Interviewer: The target is an archaeal DUF4258 domain-containing protein, or possibly one domain of it: MDKEELEEKLKRASEIKFTNHSLFQMKARHIPKDTIVEFVRNERPFDFTIEKDPRGKKYTIGYRISNSRDQYITLKFKNEDIYIITAIISSKKVIDKIRKRLGRWRKKRM

The starting design is a 76-residue minibinder: ERSFFSPEEIRERRAEFQEALEDVLDFVEELLKKAGSAEDAEDIIAFAQQLYDDLYEHFFGDREIEELLEEEEEEQ

Backbone model:
């Protein structure tokens, strides 16, 4: 999947839904729900990664907030809806480090 | 099916999650000791937040999504 295919898939999605965990963590992180909806609906990602596993694909997508801060959103697609798994705010260039660390944790704990 | 996990499986998963979380906190503490600026510390915290959420999703995430899907009456 390339970036253009991801953008089309995000655009076609019917609803954006949030898990209870994601809402709880976003509140603690001071990330408004409406901000996530706005990014997913109206902004173009600058980068993304896909993690594939038997339970489906997970997309971690980066959106620019400013020159020094990015919004990272992790989501899944199910039944033409988007399910938000996590959202964080970080500086640029953390997306690859996140994926490497997660791979190590999964192998170690599984 | 009534549930993905039995009460015993949930307790076991919580224990594994707790052990993994302790490892994450130790690693984050080491990184923060080496942070050279407030911006570095903020990035380390964001990285830890992402790790925590992905760890939680690994152990419990399918249950949350499937509960949301079951609210859509279309499938019984």

Where do they meet?

Designer: The binder's second helix lies across target strands and helices rich in lysine and arginine, with its first helix alongside. All structures and binding effects here are computed, not observed. Each trial is compared with the parent sequence, the best design so far.

Interviewer: Trial 1 makes the binder substitutions E57P and E72R. Is the effect on affinity positive, negative, or null?

Designer: Negative, as predicted, and no reliable complex emerges. In the second helix, E57 pairs with target R55, K58 and K76, and E72 with target K17. Proline removes a charge and may distort the helix, while arginine could repel K17.

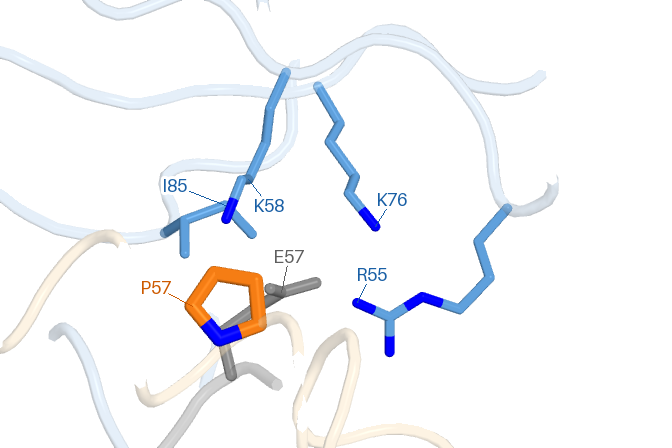
E57P overlaid on the parent's pose near target R55, K58, K76 and I85, with the old side chain gray, the new one orange and target residues blue. Only one of the repeated predictions is pictured each time, with dashes for its possible hydrogen bonds; some don't hold up in repeat predictions, and the text doesn't count them.

Interviewer: Do F27Y, D43Q and D54E disrupt association in trial 2?

Designer: Yes, association is predicted to suffer, and the placement becomes uncertain. In the parent sequence, F27 rests against target R101, D43 hydrogen-bonds to S91, and D54 pairs with K58. Each new side chain is larger, so fit may be the problem.

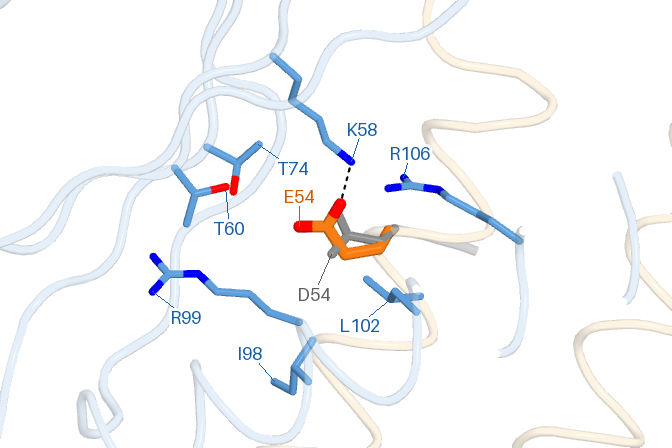
D54E with target K58, L102 and R106.

Interviewer: Is trial 3, with F27G, E42G and F59T, a stronger binder?

Designer: No, it's predicted to be weaker, with no dependable pose. The glycines remove F27's ring and E42's salt bridge to target R69, and may loosen both helices. F59 has no steady target contact to lose.

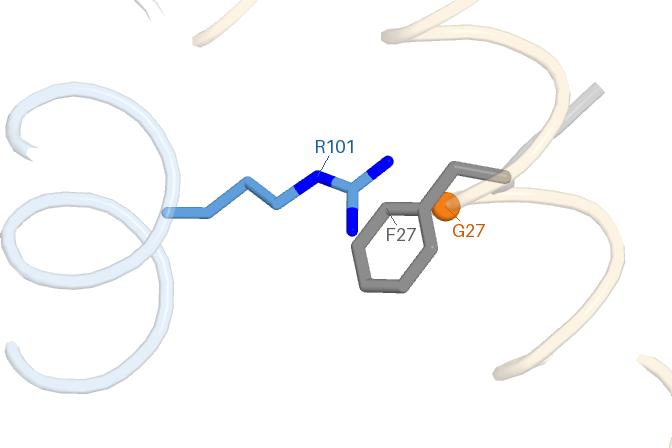
F27G beside target R101.

Interviewer: How do F27H and E39L affect affinity in trial 4?

Designer: Negatively, in the prediction, which cannot settle on a complex. E39 has no lasting target contact, while histidine offers target R101 a smaller, more polar ring. Phenylalanine may suit position 27 best, but it never changes alone.

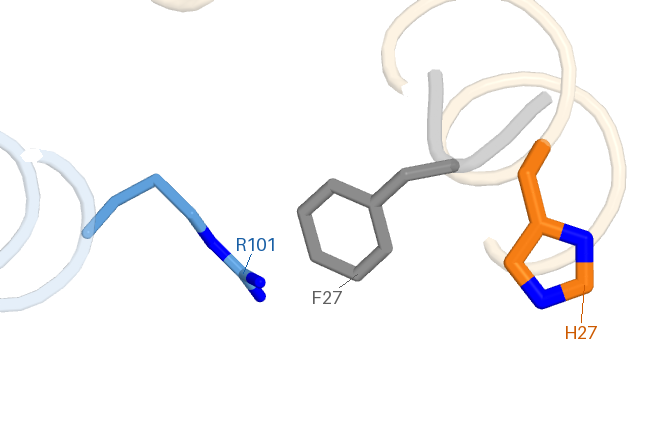
F27H overlaid on the parent's pose beside target R101.

Interviewer: Do A20Q, H58W and E64S disrupt association in trial 5?

Designer: Yes, the predicted association worsens and its geometry is unclear. A20 touches target R109, H58 touches M110, and E64 hydrogen-bonds to the backbone of H21. Tryptophan might crowd its neighbors, and serine may fall short of that backbone.

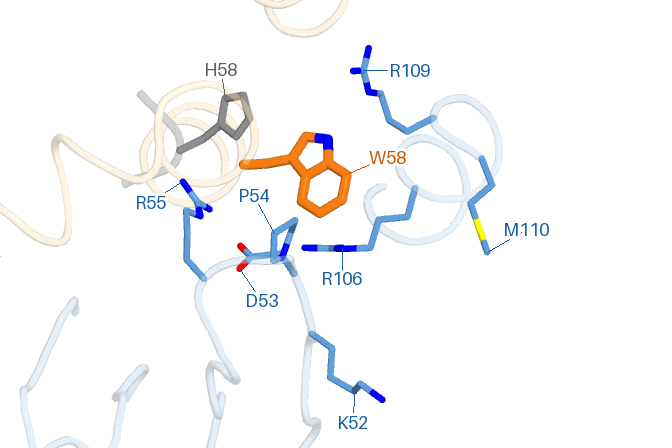
H58W with target R55, R109 and M110.

Interviewer: Does trial 6, E42T with A46S, bind more strongly?

Designer: No, more weakly by prediction, and without a trustworthy pose. Threonine gives up the charge that pairs with target R69, and serine adds a hydroxyl beside target S90. Both also favor helices less than the residues they replace, which may matter.

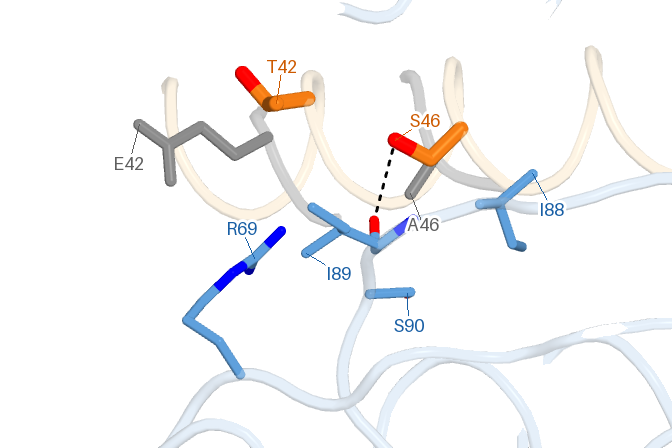
A46S and E42T with target R69, I88 and S90.

Interviewer: What is the effect of D53N and E72K in trial 7?

Designer: The computed effect is negative, leaving the binder's position unresolved. Binder D53, midway along the second helix, hydrogen-bonds to target H21 and T86 and pairs with R29. Asparagine keeps its shape but loses the charge, and lysine may repel target K17.

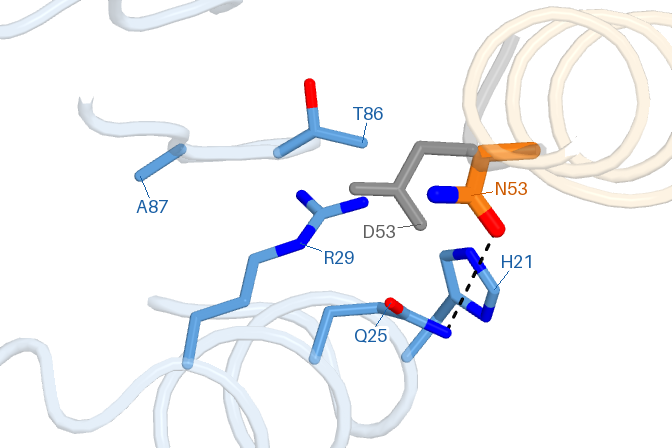
D53N with target H21, Q25, R29 and T86.

Interviewer: Do D53H and D62Y disrupt association in trial 8?

Designer: Yes, disruption is predicted, with no convincing arrangement. Rings replace acids that pair with target R29 and, for D62, with R55 and K76. Lost charge and added bulk are both plausible causes.

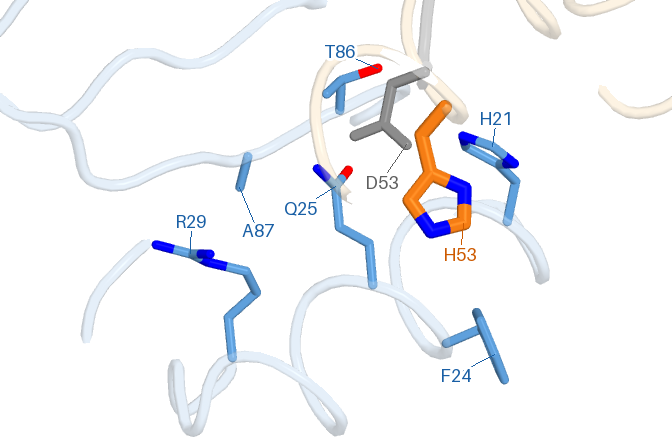
D53H with target H21, F24, R29 and T86.

Interviewer: Is trial 9, with D53E and E72Q, stronger?

Designer: No, it's expected to be weaker, and its pose is doubtful. Glutamate keeps the charge but may overreach target H21 and T86. Glutamine also forfeits the salt bridge to target K17, so the case for aspartate at 53 remains an inference.

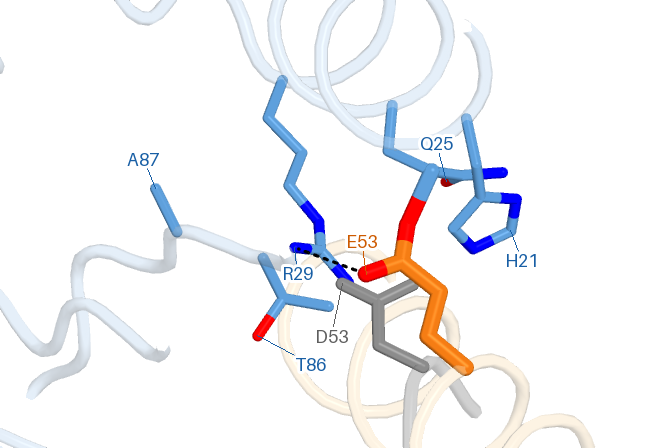
D53E with target H21, Q25, R29 and T86.

Interviewer: Is the effect of D62E and L69I in trial 10 positive, negative, or null?

Designer: About null in the prediction, so the starting design remains the parent sequence. E62 loses the salt bridges to target R55 and K76 and only grazes R55, while I69 keeps leucine's contact with K78. Elsewhere, E64 gains a hydrogen bond to the backbone of target N20, perhaps offsetting losses at R69 and S91.

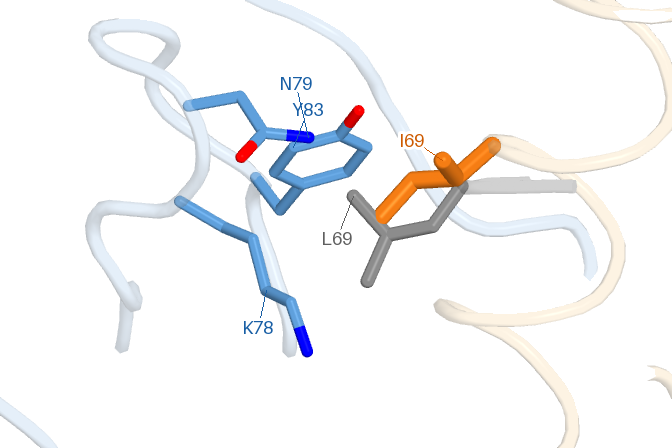
L69I with target K78, N79 and Y83.

Interviewer: Do A20E and A38G disrupt association in trial 11?

Designer: No, predicted association improves greatly, and both carry forward. Neither new residue steadily touches the target, and position 20, in the first helix, loses its contact with target R109. Elsewhere, D23 gains a hydrogen bond to target W105, E30 pairs with R101, and Q49 reaches I88, while links to R69 and S91 are lost. The binder may sit differently, or extra negative charge may suit this basic surface, but the substituted residues' own contacts don't explain the gain.

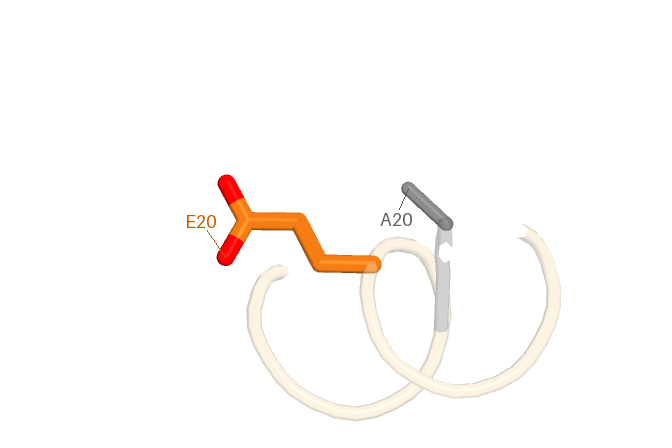
A20E with the old binder overlaid on the new pose and no target residue close enough to draw.

Interviewer: Is trial 12, with F4L and E39F, a stronger binder?

Designer: No, it's predicted to be far weaker, with no credible complex. Neither F4, in a loop, nor E39 holds a steady target contact, so contacts offer no explanation. As with E39L, an acid becomes hydrophobic, which may suit a basic target poorly.

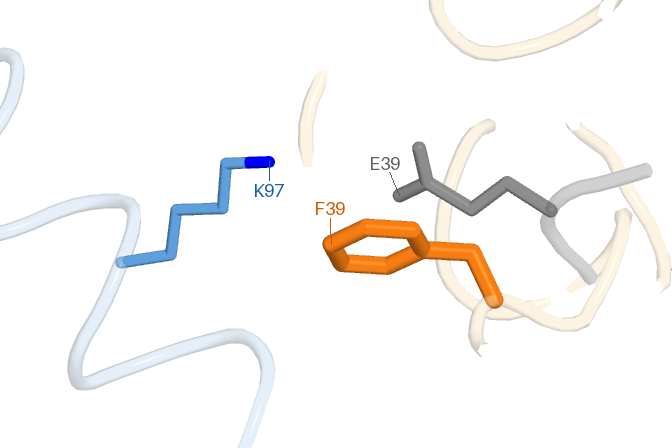
E39F near target K97.

Interviewer: What do E30F, Q49L and E64H do to affinity in trial 13?

Designer: The predicted effect is strongly negative, and the docking is uncertain. E30 pairs with target R101, Q49 lies against R29 and I88, and E64 hydrogen-bonds to T19 and the backbone of N20 and H21. Losing the acids, which complement arginine and backbone amides, may be costly.

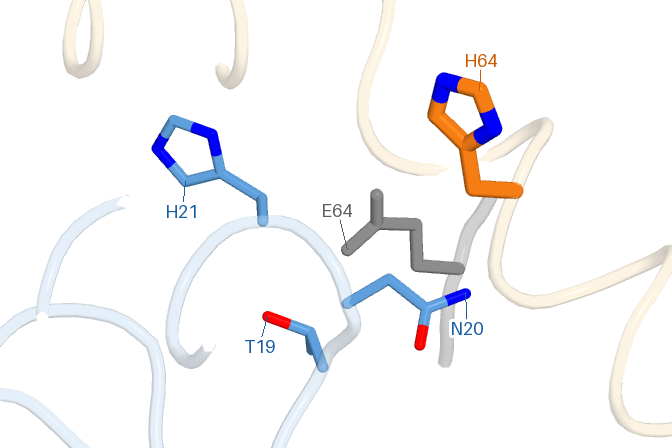
E64H overlaid on the parent's pose near target T19, N20 and H21.

Interviewer: Do H58V and D62A disrupt association in trial 14?

Designer: Yes, severely in the prediction, which yields no secure placement. H58 now leans on target W105, and D62 pairs with K76. Valine is smaller and favors helices less, and alanine is uncharged. Since D62E loses that salt bridge with little net effect, its loss alone may not explain this.

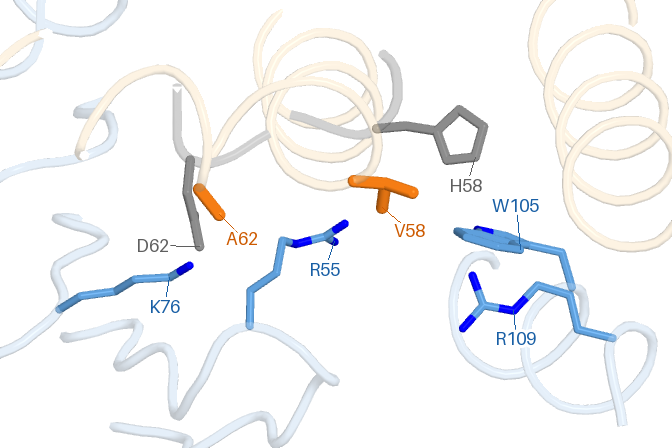
H58V and D62A with target R55, K76, W105 and R109.

Interviewer: Is trial 15, with E57D, L68V and L69I, stronger?

Designer: Yes, it's predicted to be stronger, and all three join the parent sequence. E57 pairs with target K58 but sits near the target's own acidic D53. The shorter D57 avoids that neighbor, keeps K58, and adds a salt bridge to K76 and contact with I85. V68 retains contact with target Y83, and I69 settles against K78, where leucine only brushes N79 and Y83. Better charge placement is a plausible reason, though no substitution is isolated.

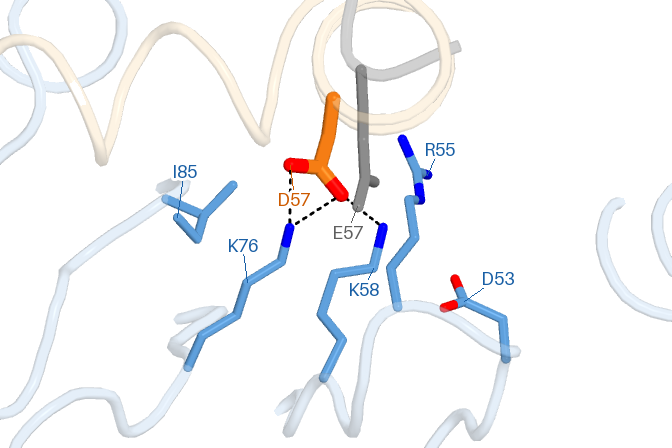
E57D with target D53, R55, K58, K76 and I85.

Interviewer: Is the effect of V24A and Q49D in trial 16 positive, negative, or null?

Designer: Positive, as computed, and both are kept. Q49 simply touches target R29 and I88, whereas D49 forms a salt bridge with R29. V24 has no steady contact in this parent, but A24 nestles against target W105, perhaps because a smaller side chain lets the first helix approach. D43 also gains a salt bridge to target K97, while D23 loses polar links to W105 and K108. Either substitution could be responsible.

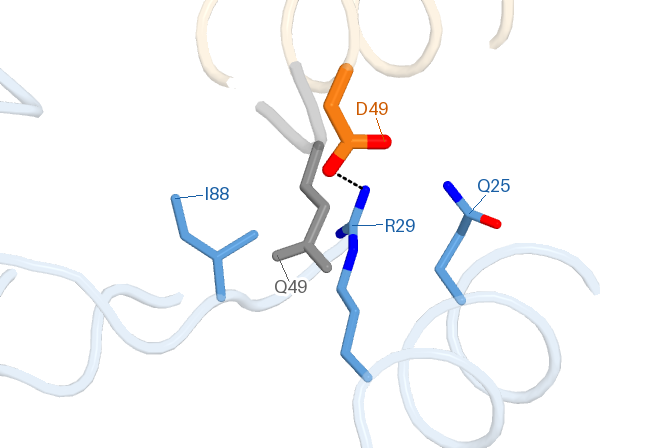
Q49D with target Q25, R29 and I88.

Interviewer: Which design is best overall?

Designer: The one from trial 16, carrying A20E, V24A, A38G, Q49D, E57D, L68V and L69I. It is predicted to bind far better than the start, with a confidently modelled interface: ERSFFSPEEIRERRAEFQEELEDALDFVEELLKKAGSGEDAEDIIAFADQLYDDLYDHFFGDREIEEVIEEEEEEQ

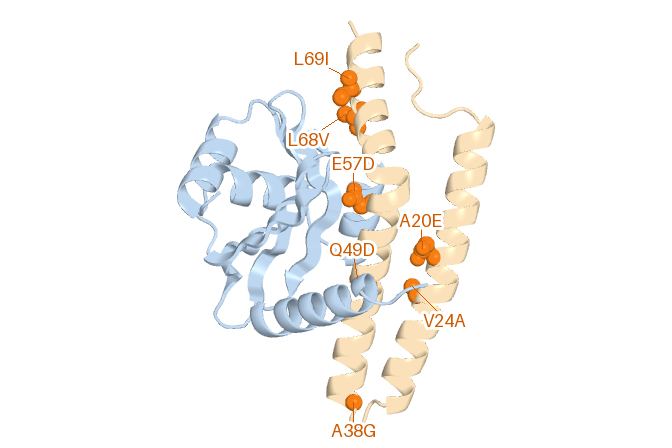
The final complex, with the target pale blue, the binder pale orange and side chains that differ from the start as orange spheres.

Interviewer: What does this target want from a binder?

Designer: The predictions favor well-placed acids along the second helix. Binder D49 and D53 share target R29, with D53 also hydrogen-bonding to H21, Q25 and T86. Binder D54, D57 and D62 meet the target's K58 and K76 patch, E64 binds T19 and the H21 backbone, and E72 pairs with K17.

They also favor nonpolar cover. Binder A24, F27, F47 and L51 cover the target helix bearing I98, L102 and W105, while I65, V68 and I69 gather around target K78 and Y83.

Designs are predicted to fare worse with proline at 57, a positive charge at 72, uncharged replacements for the interface acids, or changes to F27, D53 or H58. Because every trial combines substitutions, these are cautions about positions whose separate effects remain uncertain.